# Minibinder side chains at the surface of an abasic site processing protein

The target was the abasic site processing protein from Opitutae.

Target sequence: MCGRYSLTNRRREALNRKFGVPPGPTTPRYNCAPGQIHEVVSQEGGETVWTRMQWGNQISSSSRADFLPINARSETVASKPTFCDSFREKRCLIPADGWFEWQLIETQRYPHFVRKKDHSTFAFAGTWKELPPESLHRQAFTIITRSAPPNLMHLHHRAPAIIPESDWEKWLAGKPGEEELIEMMSCDQPELEAIQVSSKVNSTRNDGPELLEPESGKQSLLF

Starting minibinder: MDRKEMKKFIAEFVYLFENHPIDEFTDEELEYFYNMFAYFYYSGDFFKKFDSRLDKVYNSLDQYF

Co-folded model of the target and the binder:
């Protein structure tokens, strides 16, 4: 499960060239969590726009239909009732400069920060939906996952799908067939590295640059 | 869902998994539970406050899905 990510780069050069600069001030985020509001790129009324959406949506005592998972599996996103309409009509890109994975060793979990080797920003594949009028926020998104690349399989068998820059416009605005959309999510991933980080990331109260620092003397040698 | 409703919801899931044969759950039902647990697991400060049995259930679902 992809459950935490970072967006600390104040300049998103590739995204800014393609989609313009997001409106308003941007604060570095080191521990982006479900239920919080994050910047995404979507299409509204035929226009590609920067927008702010909630990540996932909790179950309500009044309606189970309002629940939105934080992840959707790329293998089933096109056919599952929860996601199929959003996958066809309401795709988004989630900018990030890394995400967190917890390696399970026996009964212990060890958080790792996964990023591009050049530390540059990239974009997750996502879907979104409108929330009911009674919700505090109008829109929520889901991050699409895929089978992890071989060099990350020791952390977790799943990873977020990364859409390459050359496919960003088609992903957002185009009308590709289902097979082409699936190919965009499963194409060559960027060169990724992982570093073991402090368990401070486990708490959403922590949101500082220390969360991205290697755990003292414990950098993964498997990358 | 408020904090009280979330705690009640989690307690009901722990009870169901401890007192219900796992063969009576479909993969679709298990995936639904997994997605709900994941939302609460990653959205709050409750990583260290979860019951150790709930951590084991989550880890098993996270490895399966």
């Amino acid at each position: 499960m992809c459950g935490r990510y970072s967006l600390t780069n104040r300049r998103r050069e590739a995204l800014n060239r393609k989609f313009g600069v997001p409106p308003g001030p941007t604060t570095p985020r080191y521990n982006c969590a479900p239920g919080q509001i994050h910047e995404v790129v979507s299409q509204e009324g035929g226009e590609t726009v920067w927008t702010r959406m909630q990540w996932g949506n909790q179950i309500s005592s009044s309606s189970r239909a309002d629940f939105l998972p934080i992840n959707a599996r790329s293998e089933t996103v096109a056919s599952k009732p929860t996601f199929c309409d959003s996958f066809r009509e309401k795709r988004c890109l989630i900018p990030a400069d890394g995400w967190f994975e917890w390696q399970l060793i026996e009964t212990q979990r060890y958080p790792h920060f996964v990023r591009k080797k050049d530390h540059s920003t990239f974009a997750f594949a996502g879907t979104w939906k409108e929330l009911p009028p009674e919700s505090l926020h109008r829109q929520a998104f889901t991050i699409i996952t895929r089978s992890a690349p071989p060099n990350l399989m020791h952390l977790h068998h799943r990873a977020p799908a990364i859409i390459p820059e050359s496919d960003w416009e088609k992903w957002l605005a185009g009308k590709p067939g289902e097979e082409e959309l699936i190919e965009m999510m499963s194409c060559d991933q960027p060169e990724l590295e992982a570093i073991q980080v402090s368990s401070k990331v486990n708490s959403t109260r922590n949101d500082g640059p220390e969360l991205l620092e290697p755990e003292s003397g414990k950098q993964s040698l498997l990358f | 869902m408020d904090r009280k409703e979330m705690k009640k919801f989690i307690a009901e899931f722990v009870y169901l998994f401890e007192n219900h044969p796992i063969d009576e759950f479909t993969d679709e039902e298990l995936e639904y539970f997994y997605n709900m647990f994941a939302y609460f697991y990653y959205s709050g400060d409750f990583f260290k406050k979860f019951d150790s049995r709930l951590d084991k259930v989550y880890n098993s679902l996270d490895q399966y899905f």

All structures and binding effects described here were computed, and would need experiments to confirm them.

## The central loop and helix 3

With the starting design as the baseline, Tyr41His/Gly44Asn/Phe47Tyr/Gln63Leu sharply lowered predicted affinity. In the baseline, binder Tyr41 lay against target Arg109 and hydrogen-bonded to it, Gln63 rested on target Leu104, and the loop residues Gly44 and Phe47 made little or no contact. The variant could not be placed reliably on the target, leaving the cause unresolved.

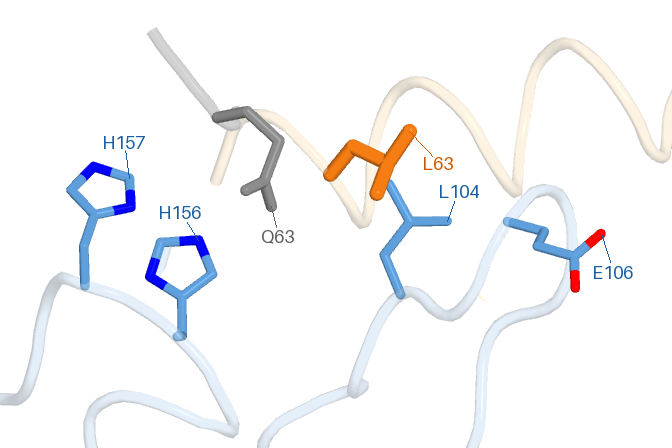
Gln63Leu, overlaid on the baseline pose near target Leu104, Glu106, His156 and His157, with the old side chain gray, the new one orange and target residues blue. The close-ups each come from a single predicted structure, whose polar contacts are dashed; the description keeps to bonds found in a majority of the models.

After Asn59Gln/Gln63Ser/Phe65Ile, predicted affinity was much lower. Binder Asn59 and Gln63 had both leaned on target Leu104, with Asn59 also hydrogen-bonding to target Arg109 and the Phe65 backbone to target Arg73. No dependable binding mode emerged, though changing the reach of the polar side chains may have spoiled their fit.

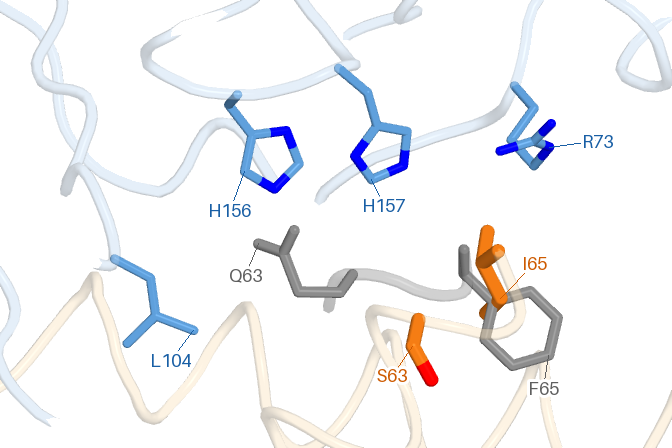
Phe65Ile and Gln63Ser, overlaid on the baseline pose beside target Arg73, Leu104, His156 and His157.

With Gly44Asn/Phe47Gln/Tyr58Met applied, binding was predicted to be greatly reduced, and the binder's position became uncertain. Its Gly44 had only grazed target Arg4, Asn202 and Thr204, and the other replaced residues had offered little contact. Gly44Asn had now appeared in two failures, suggesting that this loop needed glycine's small size or backbone freedom.

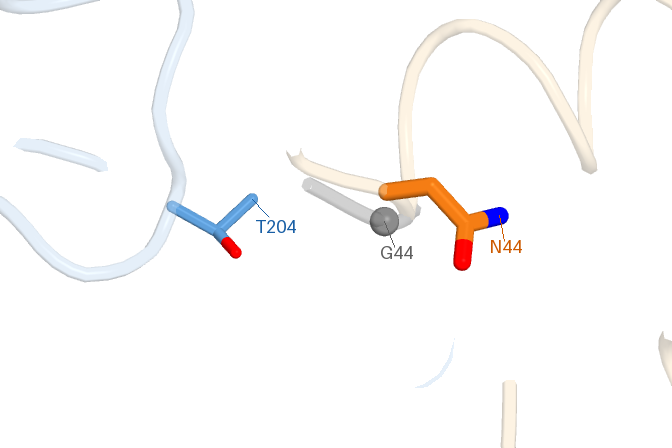
Gly44Asn beside target Thr204.

## Helix 2 and its flanking helices

The Met6Ile/Phe13Arg/Tyr34His variant was predicted to engage the target more strongly than the baseline did, and it became the new baseline. Binder His34 sat against target Met1 as tyrosine had, Ile6 brushed target Gln58, and position 13 stayed out of contact. Elsewhere, binder Ala38, Phe40 and Phe47 gained packing with target Ile70, Ile59 and Trp102, respectively, while Met36 loosened from target Phe67. The benefit may have come from a subtle reseating of the binder.

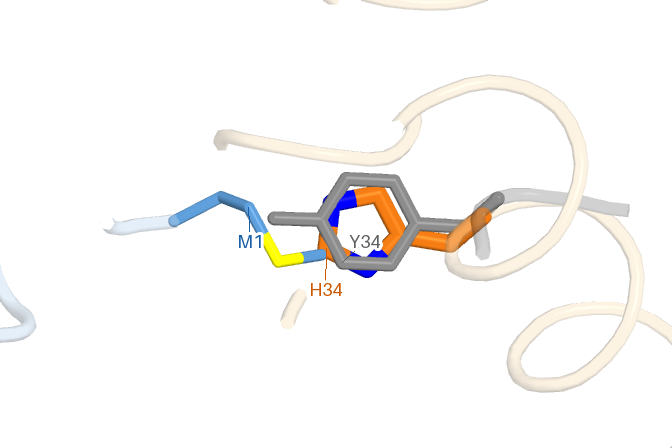
Tyr34His beside target Met1.

Versus this baseline, His34Ile/Asn35Trp/Ser43Ile/Asp62Ser was predicted to be by far the weaker binder. Binder Asn35 had fitted against target Phe67 and Pro69, and Ser43 against target Pro34, while Asp62 had hydrogen-bonded to the target's His156 and Met1 backbone. Crowding and lost hydrogen bonds were plausible causes, but there was no trustworthy structure to check.

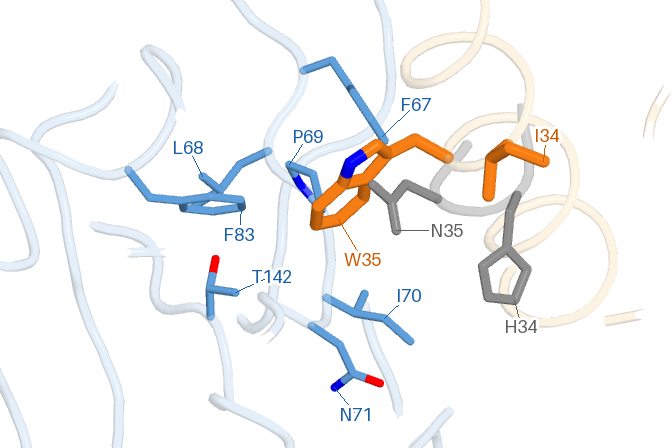
Asn35Trp and His34Ile, overlaid on the baseline pose near target Phe67, Pro69, Ile70 and Asn71.

The binder with Ile6Val/Tyr42Phe/Tyr58Phe/Asp62Asn roughly matched the baseline in predicted binding and was not kept. Its Phe42 preserved tyrosine's packing with target Met1, Gly3, Pro34 and Trp102, along with the backbone hydrogen bond to target Arg4, suggesting that the hydroxyl was dispensable. Binder Asn62 still bonded to the backbone of target Met1 but let go of target His156.

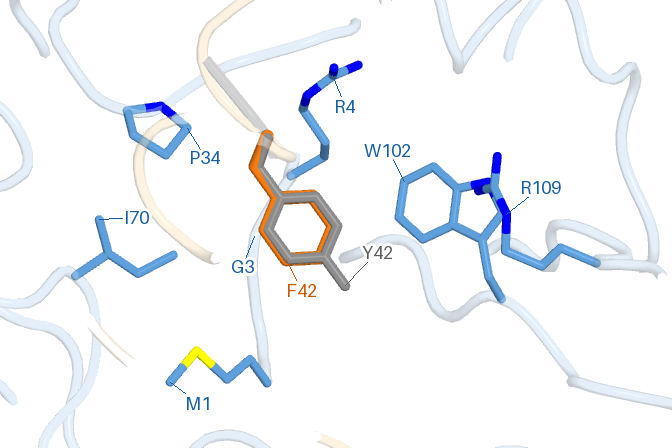
Tyr42Phe among target Met1, Gly3, Arg4, Pro34 and Trp102.

Relative to the baseline, Ile6Tyr/Asn35Met/Met36Phe lowered predicted affinity. Binder Met35 retained the contacts with target Phe67 and Pro69 and also reached target Met1 and Asn71, whereas the new aromatic rings found little to touch. Meanwhile, binder Phe40 lost target Ile59, Phe47 lost target Trp102, and Asp62 lost its hydrogen bond to target Met1. A longer side chain may have gained local contact at the expense of the wider fit.

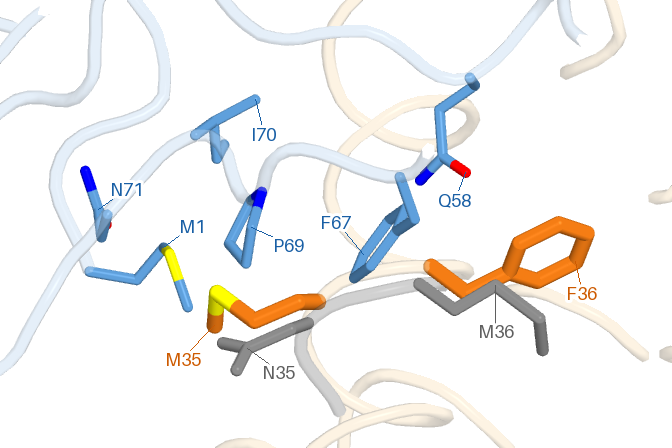
Asn35Met and Met36Phe near target Met1, Phe67, Pro69 and Asn71.

## The ends of helix 2 and the C-terminus

After Tyr32Gln/Ser43Asn/Asn59Tyr/Phe65Trp, computed affinity was far lower. Binder Tyr32 had covered target Ile59, Arg64 and Phe67 and hydrogen-bonded to that arginine; glutamine did none of this. Binder Asn43 gained a hydrogen bond to the backbone of target Pro34, position 59 switched from target Leu104 to Arg109, and the Trp65 backbone held target Arg73 but released His157. Binder Phe40 also lost its packing and Tyr41 its hydrogen bond. Removing the Tyr32 ring was a plausible contributor.

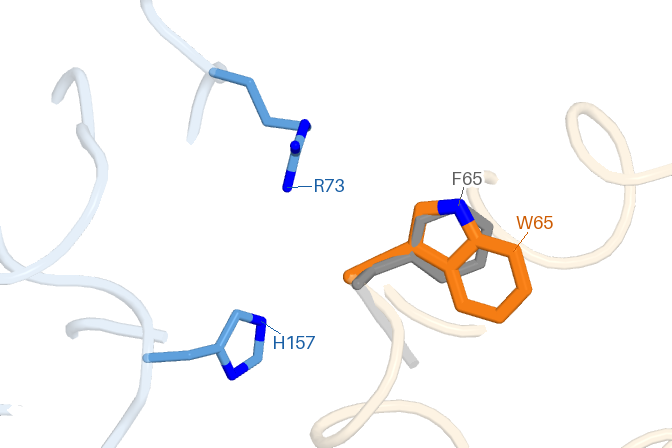
Phe65Trp beside target Arg73 and His157.

With Gly44Tyr/Asp45Gln/Gln63His applied, modelled binding was severely reduced, and no convincing complex formed. Binder Asp45 had hydrogen-bonded to target Ser203 and Thr204 and made a salt bridge with target Arg205, which neutral glutamine could not reproduce. Bulk at binder position 44 was again suspect, and His63 may have disturbed the contact with target Leu104.

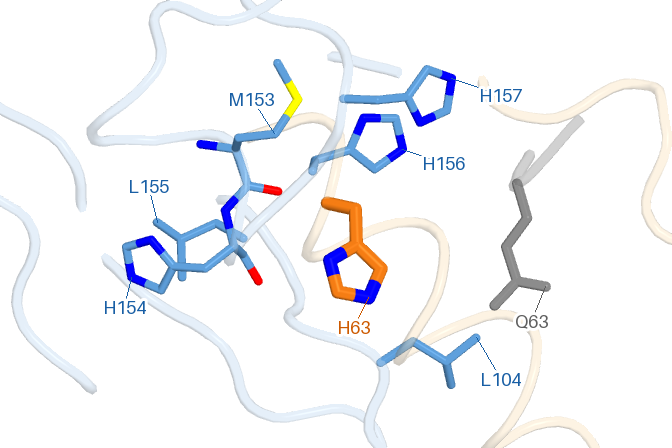
Gln63His, overlaid on the baseline pose near target Leu104, His156 and His157.

## The face of helix 2 and the chain ends

The Phe9Arg/Ala38Pro/Tyr42Arg/Asn59Ser variant was predicted to engage the target far less strongly than the baseline did. Binder Phe9 had rested on target Ile59, Ala38 on target Met1 and Ile70, and Tyr42 on the target patch around Pro34 and Trp102. Its pose was unresolved, but arginines would probably suit these nonpolar surfaces poorly, and proline could distort helix 2.

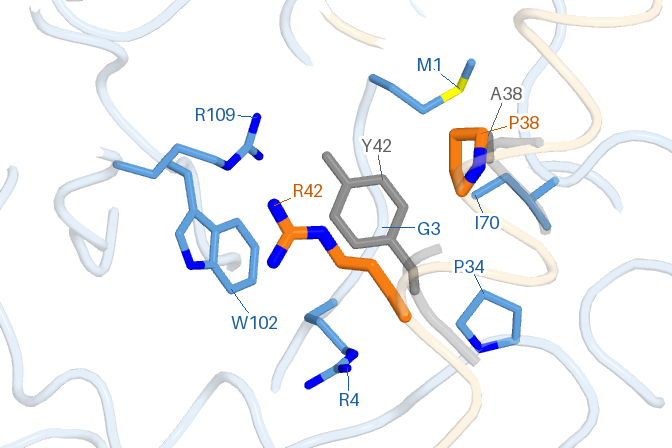
Tyr42Arg and Ala38Pro, overlaid on the baseline pose among target Met1, Pro34, Ile70 and Trp102.

Versus the baseline, Met1Leu/Glu31Val/Ala38Asn was expected to be a much weaker binder, and it had no reliable placement. The binder's own Met1 had touched target Ile59, and its Glu31 had formed a salt bridge with target Lys80. Valine removed that charge, while Asn38 may have been too large and polar for the space alanine had occupied.

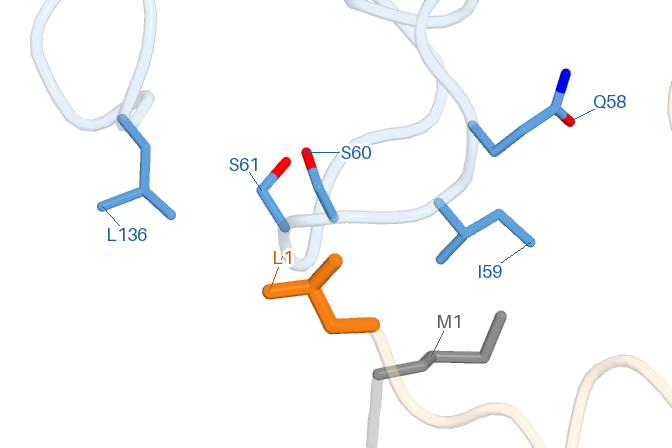
Binder Met1Leu near target Gln58, Ile59, Ser60 and Ser61.

The binder with Tyr39Phe/Tyr41Lys/Tyr64Lys was predicted to outbind the baseline and replaced it. Its Phe39 kept the broad contact with target Pro34, Gly35, Gly56, Asn57, Gln58 and Ile70, so the ring alone seemed sufficient. Binder Lys41 traded packing and a hydrogen bond with target Arg109 for a close approach of like charges, and position 64 remained off the interface. Binder Phe47 and Gln63 also lost packing. These contacts did not explain the improvement.

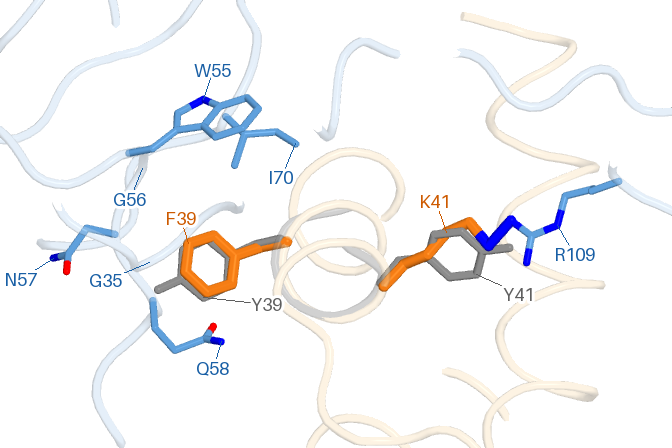
Tyr39Phe and Tyr41Lys with target Gly35, Gly56, Asn57, Gln58, Ile70 and Arg109.

Against the new baseline, Glu31Tyr/Met36Asn/Phe39Tyr greatly lowered predicted affinity and left the binding mode undefined. Binder Glu31 could no longer pair with target Lys80, and polar asparagine replaced the methionine lying on target Ile59. Because earlier baselines had accommodated Tyr39, the other two substitutions were the likelier causes.

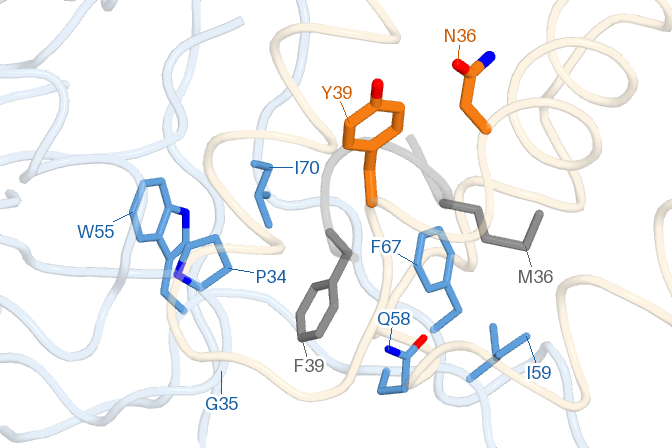
Phe39Tyr and Met36Asn, overlaid on the baseline pose near target Pro34, Gln58, Ile59, Phe67 and Ile70.

After Met1Glu/Phe9Leu/Phe65Trp, predicted affinity was about the same, and the baseline stood. Binder Glu1 gave up methionine's contacts with target Ser60 and Ser61, while Leu9 still reached target Ile59. Binder Trp65 added packing against target Arg73 but lost the backbone hydrogen bond to target His157, and the central loop gained contact with target Arg4 and Trp102. Gains and losses may have cancelled, and Phe65Trp looked less likely to have caused its earlier variant's failure.

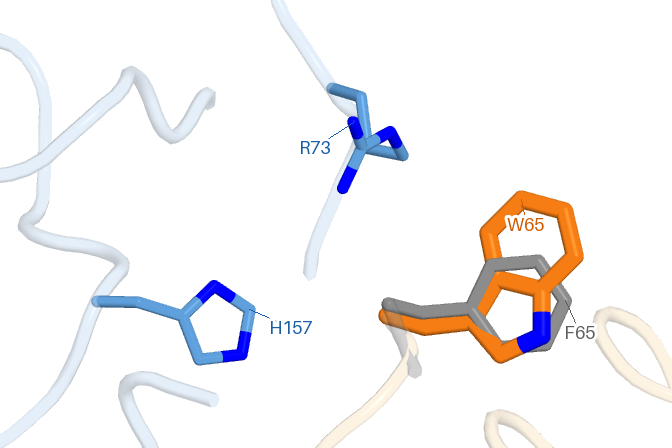
Phe65Trp with target Arg73 and His157.

## Helix 2 and the adjoining loop

With Phe9Ile/Asn35Asp/Lys48Pro/Gln63Ala applied, predicted binding was enhanced, and this variant became the baseline. Binder Lys48 had made no lasting contact, whereas Pro48 lay against target Arg205 and used its backbone to hydrogen-bond with target Ser203 and Thr204. Nearby, binder Phe50 settled onto target Trp102 and Asn202. Binder Ile9 and Asp35 kept their predecessors' contacts, and position 63 remained marginal. Proline may have stiffened the loop in a suitable shape, although its effect was not isolated.

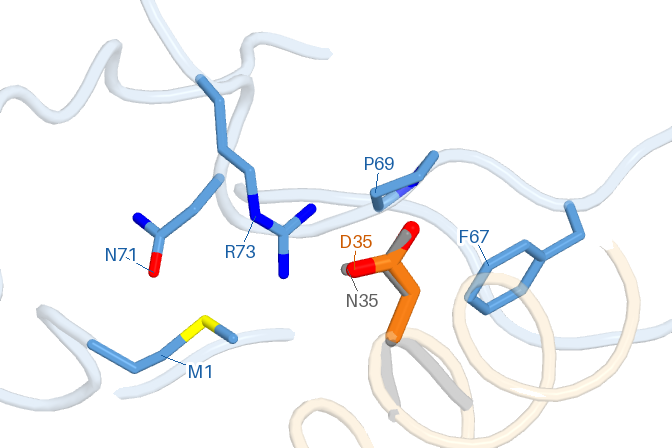
Asn35Asp among target Met1, Phe67, Pro69, Asn71 and Arg73.

The Glu28Asp/Phe40Leu/Ser60Tyr variant was computed to engage the target much less strongly than the baseline did. Binder Phe40 had pressed against target Gln58 and Ile59, but the smaller leucine only skimmed Gln58. Binder positions 28 and 60 lacked steady contacts before and after. In the binder's loop, Asp45 gained a hydrogen bond to target Ser203, but Pro48 lost its bond to target Thr204 and Phe50 lost its packing.

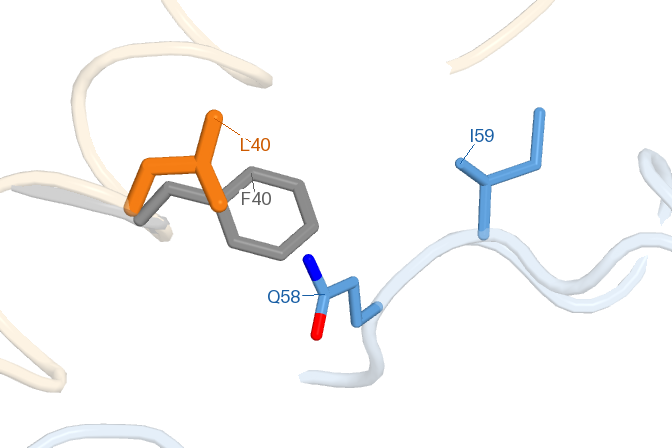
Phe40Leu beside target Gln58 and Ile59.

Versus the baseline, His20Gly/Phe40Leu/Tyr58Phe was predicted to be a far weaker binder. Binder Leu40 made no stable contact, while Phe58 still met target Met1 and position 20 stayed clear of the target. Again, binder Pro48 lost target Thr204 and Phe50 lost target Trp102. Similar losses in both Phe40Leu variants suggested that this ring supported the loop's placement as well as its own contacts.

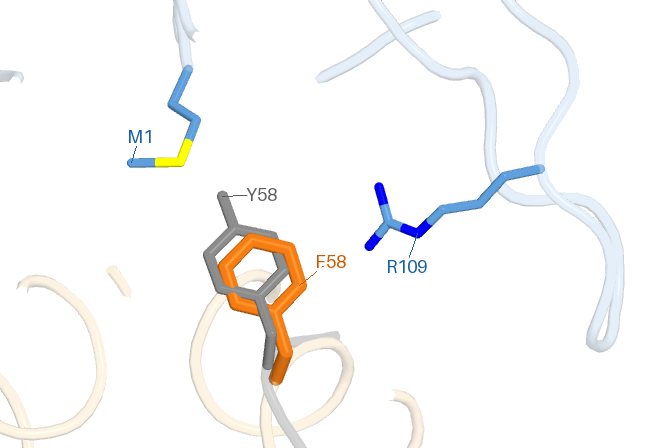
Tyr58Phe near target Met1 and Arg109.

## The whole interface

The best design combined Met6Ile/Phe13Arg/Tyr34His, Tyr39Phe/Tyr41Lys/Tyr64Lys and Phe9Ile/Asn35Asp/Lys48Pro/Gln63Ala, and its predicted binding was far better than that of the starting design.

Final sequence: MDRKEIKKIIAERVYLFENHPIDEFTDEELEYFHDMFAFFKYSGDFFPKFDSRLDKVYNSLDAKF

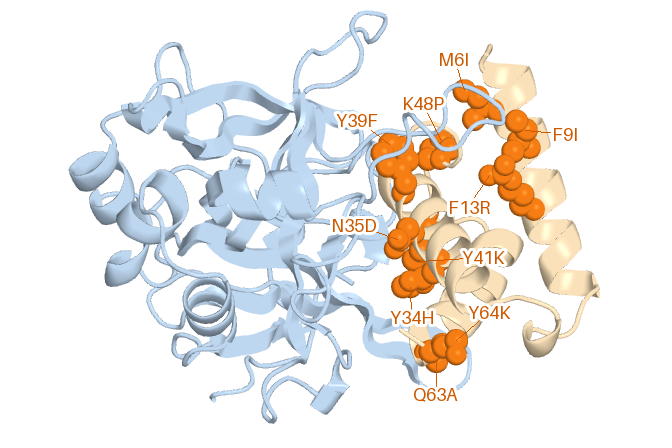
The final complex, with the target pale blue, the binder pale orange and side chains that differ from the start as orange spheres.

The predictions favored a binder whose helix 2 carried the interface through aromatic rings: Tyr32 on target Arg64 and Phe67, Phe39 across target Pro34, Gly56 to Gln58 and Ile70, Phe40 on target Gln58 and Ile59, and tyrosine or phenylalanine at 42 against target Pro34 and Trp102. Between these rings they favored compact residues, namely Ala38, Ser43 and aspartate or asparagine at 35. Around the edges, the preferred binder had Glu31 opposite target Lys80, a hydrophobic residue at 9 for target Ile59, a hydrogen-bonding side chain at 62, and a loop containing Gly44, Asp45 and Pro48 beside target Ser203 to Arg205.

The predictions disfavored variants that shrank binder Phe40, replaced Gly44 or Asn59, removed the Glu31 charge or the rings at 32 and 42, or added bulk at 35, 38 or 43. Because substitutions always came in groups, each of these preferences remained an inference, firmest where it recurred across variants.